Researcher: The antibody covers a surface of its target built mostly from helices, edged by a short strand and flexible loops. Arginines and histidines sit there among leucines and isoleucines, with a tryptophan and glycines in the loops. The target is a RES domain-containing protein from Cyanobacteriota, and the sequence may be one domain of it. Residues are numbered sequentially along each chain.

Target: MGTAFSNPRLLRFSDHGAPYRGHWVIYAASQADGYAACHEVCEHGHSLQVVEQRQLPNALEARRFSTHLILHGWTPDEVHSDQGYSLLGA

Starting heavy and light chains: VH: EVQLVESGGGLVQPGGSLRLSCAASGFTISDYPIHWVRQAPGKGLEWVARITLELGNTRYADSVKGRFTISADTSKNTAYLQMNSLRAEDTAVYYCAKADSEYSEEITVVWGQGTLVTVSS VL: DIQMTQSPSSLSASVGDRVTITCRASQDNPLSFLNFWAWYQQKPGKAPKLLIYWEKDLQSGVPSRFSGSGSGTDFTLTISSLQPEDFATYYCQQYGSNRWTFGQGTKVEIK

Computed backbone of the complex, before any changes:
């Protein structure tokens, strides 16, 4: 669980209609683990909690997951590099 | 086999109300956003509303906000569009639609056949 | 909010012609316009049919004479050699925001 948080963030997705549901964040690939996508929620009075995590072995799978998030109502609201843009199909 | 079937259209007077249904089969509506899109006779497509049960939210076009309410009943696998304070310009064929990639390279969009709403005195 | 304007609103063409339809979007959020474009074909009495998504990717079963391209807020559908079954109305769509936005449509008619 902790390895996903140590890598640079590439993309963040939010639900503007329900901000309390947190964010999906895609982190940069490591050589060993590929990309990680984490659903992160900040509970009242507590630190960030990862409520769901997915391992995405390559950029194609990360882009597919980004597409899934968009079609399911998540909106990209942070892009942190050219790598992040490429996961949105750029 | 993924399918959407709209129902509940008909003739209604201005100021009236109508509820449309979008019955889903072949998938669970709580797992996917459901959209309503309308098309006035001889006119183009206009997005109306979305419900995203997994996020617990709804979105509306400005033209219908405050008058229309989208909802769903997961036990019936059905989405609804409650239309109040209807106007002549709401006359249209109403479609429900589902878009998804299913974690593939290809996007799919499933449309119902549509249900006609006519708002006329 | 985002507004989508298609050009032309209608055109007449012969079988074999090259047809180009252009769509232009207003911008509220540049991130919402990145590659999140689709094109639909609609025939009378039928639901729309998805042709192109991600700006230029063809849906399965769509002939290669259809192609999409774009830059910034301007997007183009091209039919390289018009066939009898291509006479229909075409809509552009943006889907990368919290809502879907459609162009007003372009009717392609037999000359």
């Amino acid at each position: 669980m902790g390895t996903a948080f140590s890598n640079p963030r590439l993309l963040r997705f939010s639900d503007h209609g329900a901000p309390y549901r947190g964010h999906w964040v895609i982190y940069a690939a490591s050589q060993a683990d590929g990309y990680a996508a984490c659903h992160e929620v900040c509970e009242h009075g507590h630190s960030l909690q990862v409520v769901e995590q997915r391992q995405l072995p390559n950029a194609l799978e990360a882009r597919r997951f980004s597409t899934h998030l968009i079609l399911h109502g998540w909106t990209p609201d942070e892009v942190h590099s050219d790598q992040g843009y490429s996961l949105l199909g750029a | 086999e993924v399918q959407l079937v709209e129902s509940g259209g008909g003739l209604v007077q201005p100021g009236g109300s109508l509820r449309l249904s979008c019955a889903a089969s072949g998938f669970t509506i709580s797992d996917y956003p459901i959209h309503w899109v309308r098309q006035a006779p001889g006119k183009g497509l206009e997005w109306v509303a979305r419900i995203t049960l997994e996020l617990g939210n709804t979105r509306y076009a400005d033209s219908v906000k405050g008058r229309f309410t989208i909802s769903a009943d997961t036990s019936k696998n059905t989405a609804y569009l409650q239309m109040n304070s209807l106007r002549a310009e709401d006359t249209a064929v109403y479609y429900c639609a589902k878009a998804d990639s299913e974690y593939s390279e290809e996007i799919t969009v499933v449309w119902g056949q549509g249900t006609l709403v006519t708002v006329s005195s | 909010d985002i507004q989508m304007t298609q050009s032309p609103s209608s055109l007449s063409a012969s079988v074999g012609d090259r047809v180009t339809i252009t769509c232009r979007a207003s911008q509220d959020n540049p991130l919402s316009f990145l590659n999140f474009w689709a094109w639909y074909q609609q025939k009378p009495g039928k639901a729309p049919k998805l042709l192109i998504y991600w700006e230029k990717d063809l849906q399965s079963g769509v002939p290669s004479r259809f192609s999409g391209s774009g830059s910034g807020t301007d997007f183009t559908l091209t039919i390289s050699s018009l066939q009898p079954e291509d006479f229909a109305t075409y809509y552009c769509q943006q889907y990368g925001s919290n809502r879907w936005t459609f162009g007003q449509g372009t009717k392609v008619e037999i000359k």

How does the starting antibody hold that surface, and how far can the answers be trusted?

Modeller: Structures and changes in binding alike are computed here, not measured, so whether any of these antibodies really binds is unknown. In the starting model, heavy D31, E54 and D100 hydrogen-bond to target H72, and heavy E105 forms a salt bridge with target R64. Heavy I107 rests against target T67 and L71. On the light chain, F36 and W54 cover greasy target residues including L88, while Y95 lies against target L71.

Researcher: Trial 1 makes two swaps in the heavy chain: L55D in CDR-H2 and S101I in CDR-H3. Does the pair weaken binding?

Modeller: No, it is predicted to strengthen it, so both swaps are carried forward. Heavy L55 lies against target R21 and W74; D55 gives up W74 but forms a salt bridge with R21. Heavy S101 makes only slight contact with the target helix, whereas I101 rests firmly on R64 and T67. Opposite charges at R21 and more greasy surface at 101 plausibly both help, but the trial can't separate them.

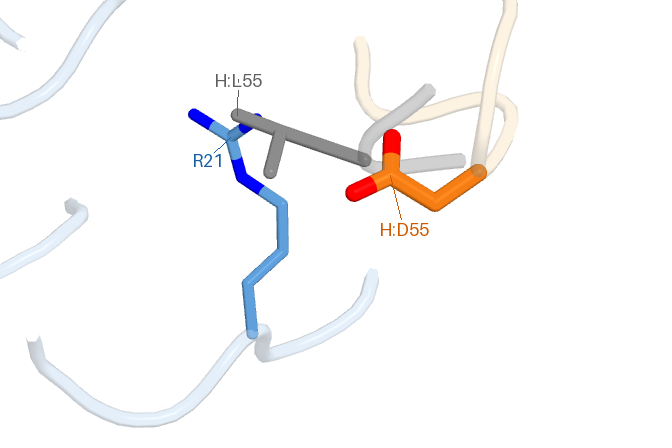
Heavy L55D, with the old binder laid onto the new pose: the old side chain is gray, the new one orange and target R21 blue. The close-ups each come from a single predicted structure, whose polar contacts are dashed; the text goes by what most predictions agree on, which may be fewer bonds.

Researcher: Trial 2 is a single swap in CDR-L1, light L34V. Where does the variant stand relative to the best design so far?

Modeller: Level with it, by prediction, so light L34 stays. The leucine touches target Y85 and L88; the valine keeps L88 and touches P76 instead of Y85. Both side chains are greasy, which probably explains why the trade costs nothing noticeable.

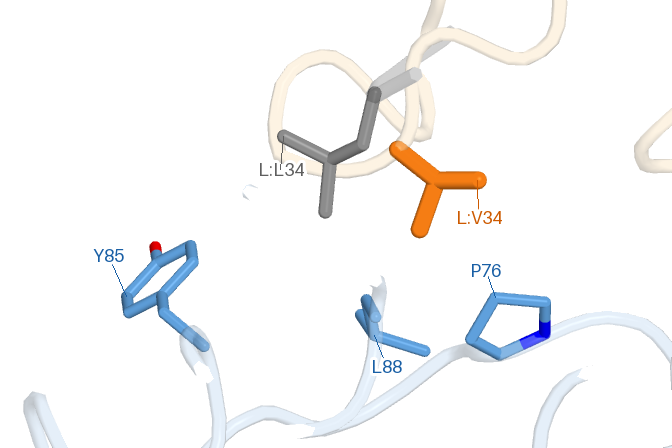
Light L34V, shown with target residues P76, Y85 and L88.

Researcher: Trial 3 shortens an acid in CDR-H3: heavy E102D. What's that likely to do to binding?

Modeller: Likely nothing, according to the model, and E102 is kept. Before and after, the residue's backbone hydrogen-bonds to target R64. Heavy I101 loses its contact with R64, yet the predicted binding hardly moves. The swap preserves the negative charge, and the shared backbone bond doesn't depend on the side chain's identity.

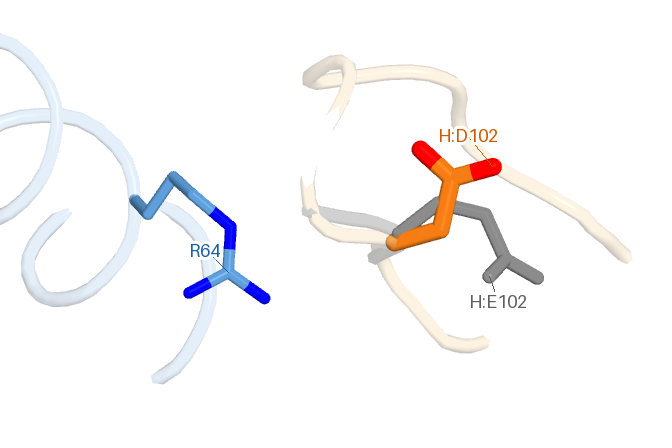
Heavy E102D, shown with target residue R64.

Researcher: Trial 4 combines heavy D55H, in CDR-H2, with light S97P, in CDR-L3. Should this pair be avoided?

Modeller: No, it is predicted to boost binding by a large margin, and both swaps join the best design so far. Heavy H55 replaces the salt bridge to target R21 with a hydrogen bond and still lies against that arginine. Light S97 has little contact with target T75, while P97 covers G73, W74 and T75. The antibody also settles differently on the target, bringing heavy Y32 back onto H72. The proline's extra nonpolar contact may contribute, but with two swaps and a moved pose, neither earns sole credit.

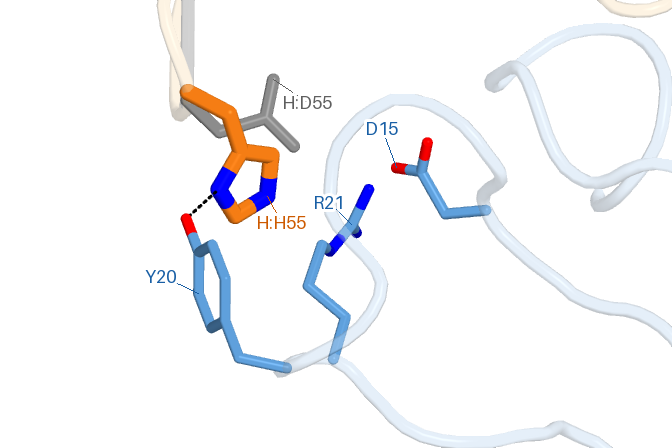
Heavy D55H, with the old binder laid onto the new pose, beside target residues D15, Y20 and R21.

Researcher: Trial 5 pairs heavy R50S, in CDR-H2, with light L34Y, in CDR-L1. Is binding better after these swaps, or not?

Modeller: Not. It's predicted to be worse, so R50 and L34 remain. Heavy R50 only grazes target G73, and S50 makes no lasting contact. Light L34 touches target Y85, L88 and A90; Y34 gives those up for P76. Heavy R59 gains a salt bridge with target D15, but the backbone hydrogen bond from heavy E105 to R64 disappears. The bulkier, more polar tyrosine may suit the greasy patch less well, though the serine could share the blame.

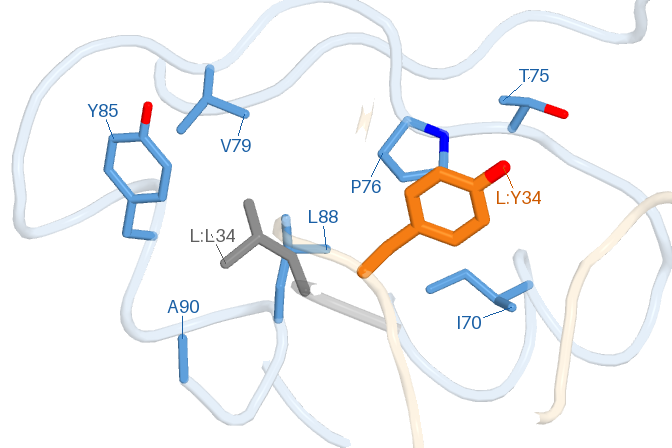
Light L34Y, shown with target residues I70, T75, P76, V79, Y85, L88 and A90.

Researcher: Trial 6 changes two CDR-H2 positions, heavy H55L and N57T. Which better describes the variant: a stronger binder than the best design so far, or a weaker one?

Modeller: Neither; it is predicted to bind equivalently, and H55 and N57 stay. Leucine loses the histidine's hydrogen bond to target R21 but spreads over D15, G73 and W74. Heavy N57 lies against target G17, and T57 only brushes it. Greasy contact with the tryptophan may offset the lost polar contact, leaving little net change.

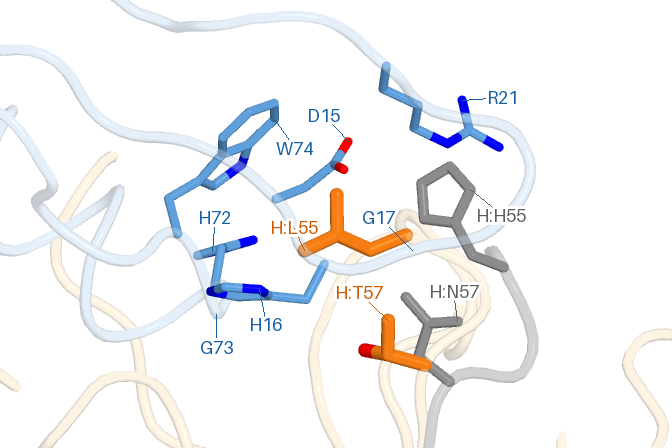
Heavy H55L and N57T, shown with target residues D15, H16, G17, R21, H72, G73 and W74.

Researcher: Trial 7 joins heavy R59L, in CDR-H2, to heavy E106W, in CDR-H3. Do they weaken binding?

Modeller: Yes, severely, by prediction; neither is kept. Beforehand, heavy R59 makes slight contact with target H16 and G17, and E106 with R64. Afterwards, the model can't place either new residue reliably, so the contacts don't explain the size of the loss. One possibility is that a large tryptophan replacing a small acid disturbs the loop.

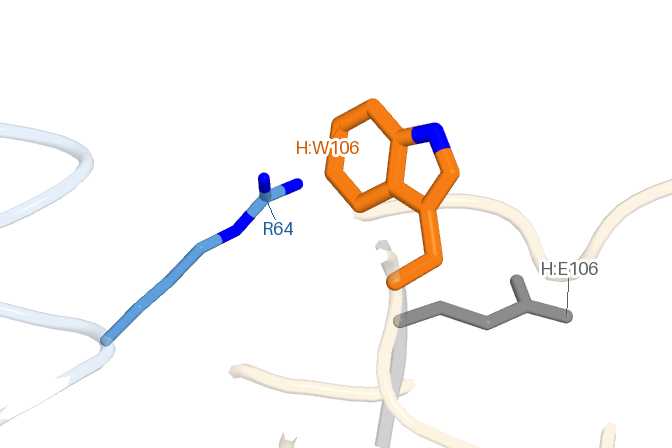
Heavy E106W, shown with target residue R64.

Researcher: Trial 8 brings together heavy D31L, in CDR-H1, and light P97V, in CDR-L3. Where does this variant stand relative to the best design so far?

Modeller: Far behind it, as modelled, so D31 and P97 stay. Heavy D31 has only light contact with target H72, and L31 actually gains a backbone hydrogen bond to it. On the light chain, P97 covers target G73, W74 and T75, but V97 keeps only T75. That lost nonpolar contact may matter, though the leucine's share is unknown.

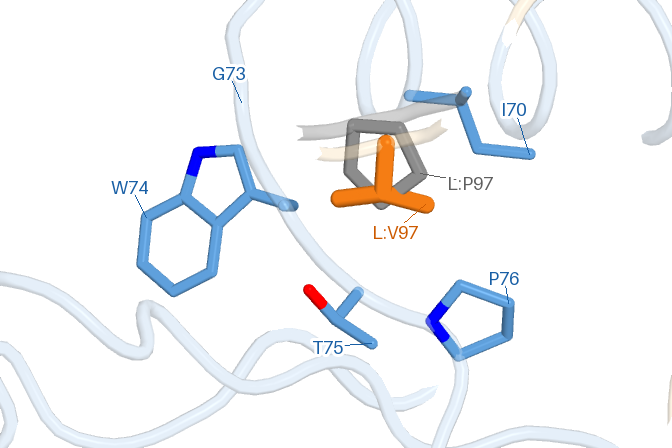
Light P97V, shown with target residues I70, G73, W74, T75 and P76.

Researcher: Trial 9 sets heavy N57W, in CDR-H2, alongside heavy D100V, in CDR-H3. What are they likely to do to binding?

Modeller: Likely diminish it, and the predicted drop is large. Both original residues stay. The contact at 57 moves from target G17 to A18, while residue 100 has only faint contact with L71 before and after. Heavy Y32 also comes away from H72. Tryptophan is far bulkier than asparagine and may crowd this part of the interface, but the trial doesn't isolate it from the valine.

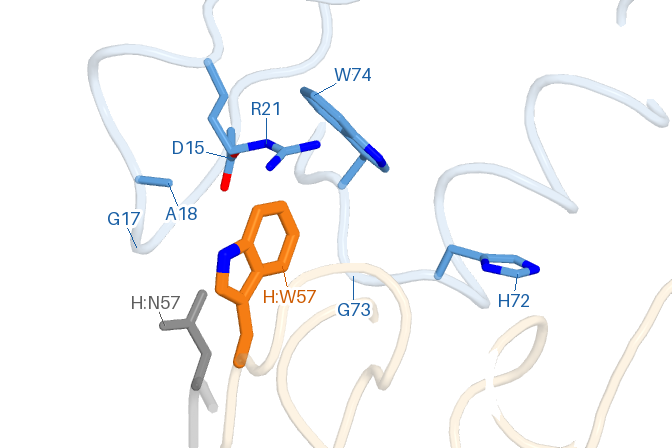
Heavy N57W, shown with target residues D15, G17, A18, R21, H72, G73 and W74.

Researcher: Trial 10 swaps one basic residue for another in CDR-H2, heavy R59K, and adds heavy I101R in CDR-H3. Should the pair be avoided?

Modeller: Yes, binding is predicted to drop a long way, so R59 and I101 are retained. Heavy I101 nestles against target R64, T67, H68 and L71. R101 keeps only R64, where two positive charges now sit close together. K59 loses the slight contacts that R59 makes. Heavy D100 gains a hydrogen bond to H72, but that doesn't rescue the prediction. Charge repulsion at R64 is a reasonable suspect, with the lysine's effect unresolved.

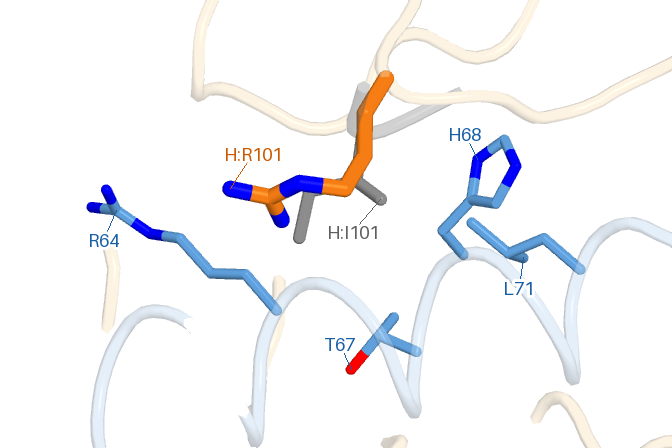
Heavy I101R, shown with target residues R64, T67, H68 and L71.

Researcher: Trial 11 makes one swap in CDR-L3, light Y95D. Is binding better after it, or not?

Modeller: Not. It's predicted to be much worse, and Y95 stays. The tyrosine lies against target L71. The aspartate instead reaches R63, with a salt bridge and a backbone hydrogen bond, and the whole antibody adopts a different pose. This swap stands alone, so the loss belongs to it: a small charged group probably can't replace an aromatic ring beside leucine, even with a new salt bridge.

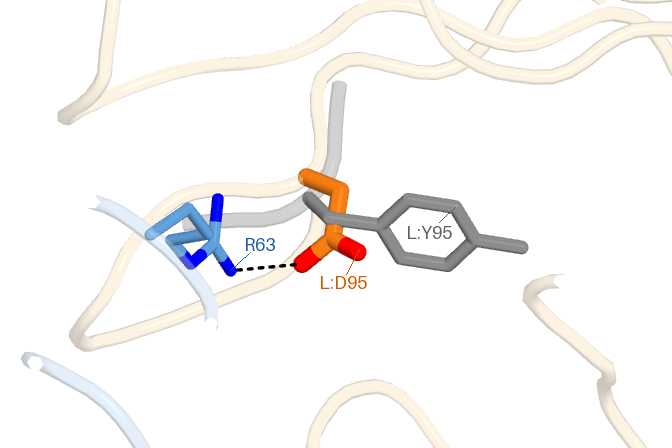
Light Y95D, with the old binder laid onto the new pose, beside target residue R63.

Researcher: Trial 12 pairs heavy R59N, in CDR-H2, with heavy E102W, in CDR-H3. Which better describes the variant: a stronger binder than the best design so far, or a weaker one?

Modeller: A weaker one, by a wide predicted margin; R59 and E102 stay. Both old residues touch the target only lightly, R59 at H16 and G17, and E102 at H68. Neither replacement has a dependable modelled position, so the contacts leave the result unexplained. Tryptophan does remove an acid and add much bulk, which may be part of it.

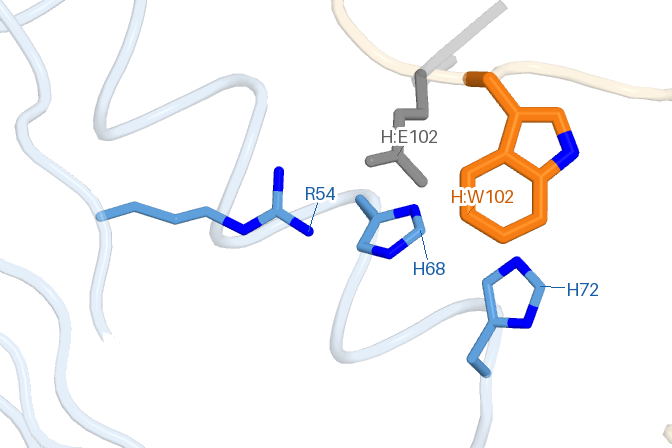
Heavy E102W, shown with target residues R54, H68 and H72.

Researcher: Trial 13 combines heavy P33W, in CDR-H1, with light P97L, in CDR-L3. Does this weaken binding?

Modeller: Yes, greatly, according to the prediction, and both prolines are kept. Heavy P33 sits against target H72, whereas W33 lands on T67 and I70. Light P97 leaves G73, W74 and T75; L97 meets R63, S66, I70 and P76. The antibody takes up a different pose, so greasy contact is still present but in other places. The larger side chains may not fit the original arrangement, and the trial can't say which matters more.

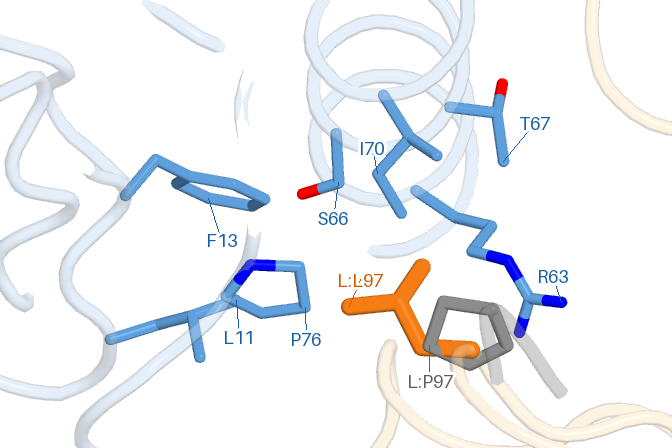
Light P97L, with the old binder laid onto the new pose, beside target residues L11, F13, R63, S66, T67, I70 and P76.

Researcher: Trial 14 changes two light-chain positions, W54E in CDR-L2 and P97S in CDR-L3. Where does the variant stand relative to the best design so far?

Modeller: Behind it, by prediction, so W54 and P97 stay. Light W54 covers target L60, R63 and R64 and hydrogen-bonds to T67. E54 keeps the T67 bond and adds salt bridges with both arginines, but S97 loses its target contacts altogether. Light E55 also gives up its salt bridge with R63. The new charge pairs apparently don't repay the lost aromatic and proline surface, though the two losses can't be weighed separately.

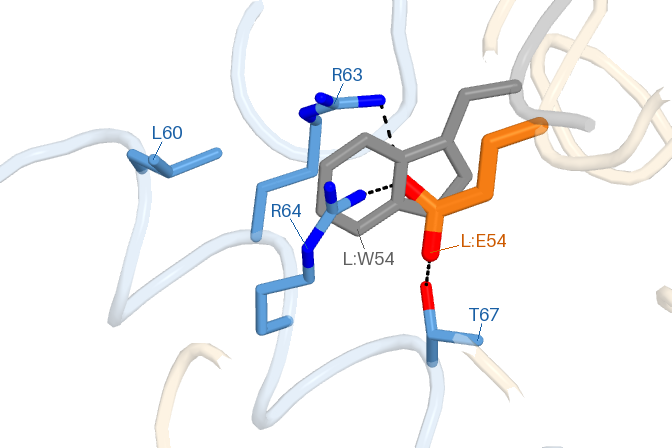
Light W54E, shown with target residues L60, R63, R64 and T67.

Researcher: Trial 15 joins heavy A99Q, in CDR-H3, to light N35Y, in CDR-L1. What's the pair likely to do to binding?

Modeller: Likely diminish it, by a large predicted margin; A99 and N35 stay. Heavy A99 rests on target L71, which Q99 only grazes. Light N35 has slight contact with I70 and L88, and Y35 keeps no lasting contact. The pose moves, and heavy I101 loses R64 and T67 while Y32 loses H72. Bulkier side chains at both positions may be pushing the chains out of place, but which one does so is unclear.

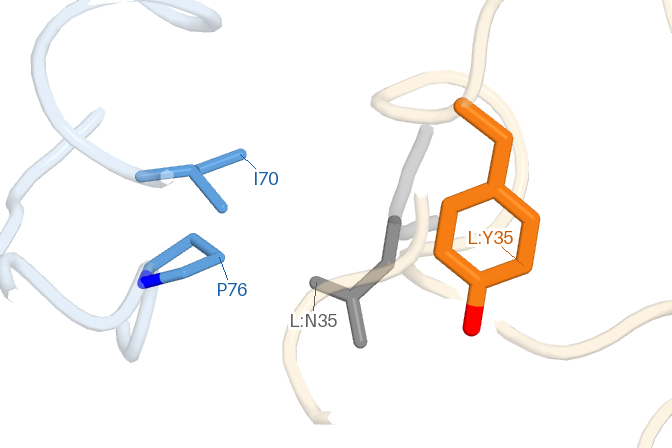
Light N35Y, shown with target residues I70 and P76.

Researcher: Trial 16 is a single CDR-H2 swap, heavy T52N. Should it be avoided?

Modeller: No, it is predicted to boost binding, and N52 is carried forward. Heavy T52 has no lasting target contact, while N52's side chain hydrogen-bonds to the backbone of H72. Nearby, heavy H55 trades its hydrogen bond with R21 for contact and a hydrogen bond with W74. Asparagine's polar side chain offers a likely reason for the gain.

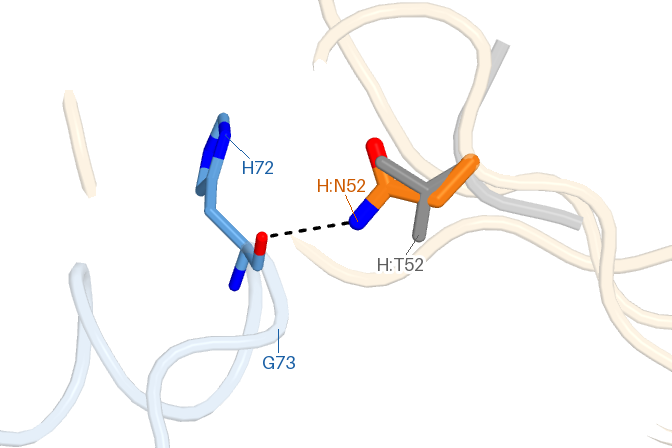
Heavy T52N, shown with target residues H72 and G73.

Researcher: Which design finishes as the overall best, and what does this target want from a binder?

Modeller: The trial 16 design does, with heavy T52N, L55H and S101I and light S97P relative to the start. It is predicted to bind far better than the starting antibody.

Final heavy and light chains: VH: EVQLVESGGGLVQPGGSLRLSCAASGFTISDYPIHWVRQAPGKGLEWVARINLEHGNTRYADSVKGRFTISADTSKNTAYLQMNSLRAEDTAVYYCAKADIEYSEEITVVWGQGTLVTVSS VL: DIQMTQSPSSLSASVGDRVTITCRASQDNPLSFLNFWAWYQQKPGKAPKLLIYWEKDLQSGVPSRFSGSGSGTDFTLTISSLQPEDFATYYCQQYGPNRWTFGQGTKVEIK

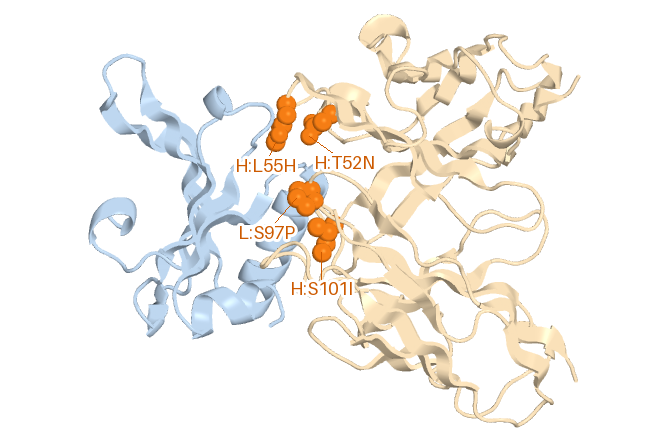
The whole final complex, with the target pale blue, the binder pale orange and the side chains that differ from the start as orange spheres.

Modeller: The predictions favor a greasy side chain at heavy 101, against target R64, T67, H68 and L71, and advise against a positive charge there. At light 95 they favor an aromatic ring beside L71; the aspartate swap, tested alone, loses badly. Light 97 seems to want proline over G73, W74 and T75: valine, leucine and serine all lose, though always with a second swap. Light W54 looks worth keeping on similarly shared evidence.

Heavy 52 wants a polar side chain that can reach H72's backbone, as asparagine does. Heavy 55 is more forgiving, since histidine and leucine come out level when the leucine arrives with N57T. Light 34 accepts leucine or valine, while tyrosine is doubtful. Heavy 102 accepts either acid.

What to avoid is bulk or new charge where the fit already works. Tryptophan at heavy 33, 57, 102 or 106 always accompanies a large predicted loss, but never as the only swap. Heavy R59 is best left alone for now: its three replacements all lose, each beside a CDR-H3 change that could be responsible. New salt bridges to R63 or R64 don't make up for losing light Y95, or W54 and P97 together.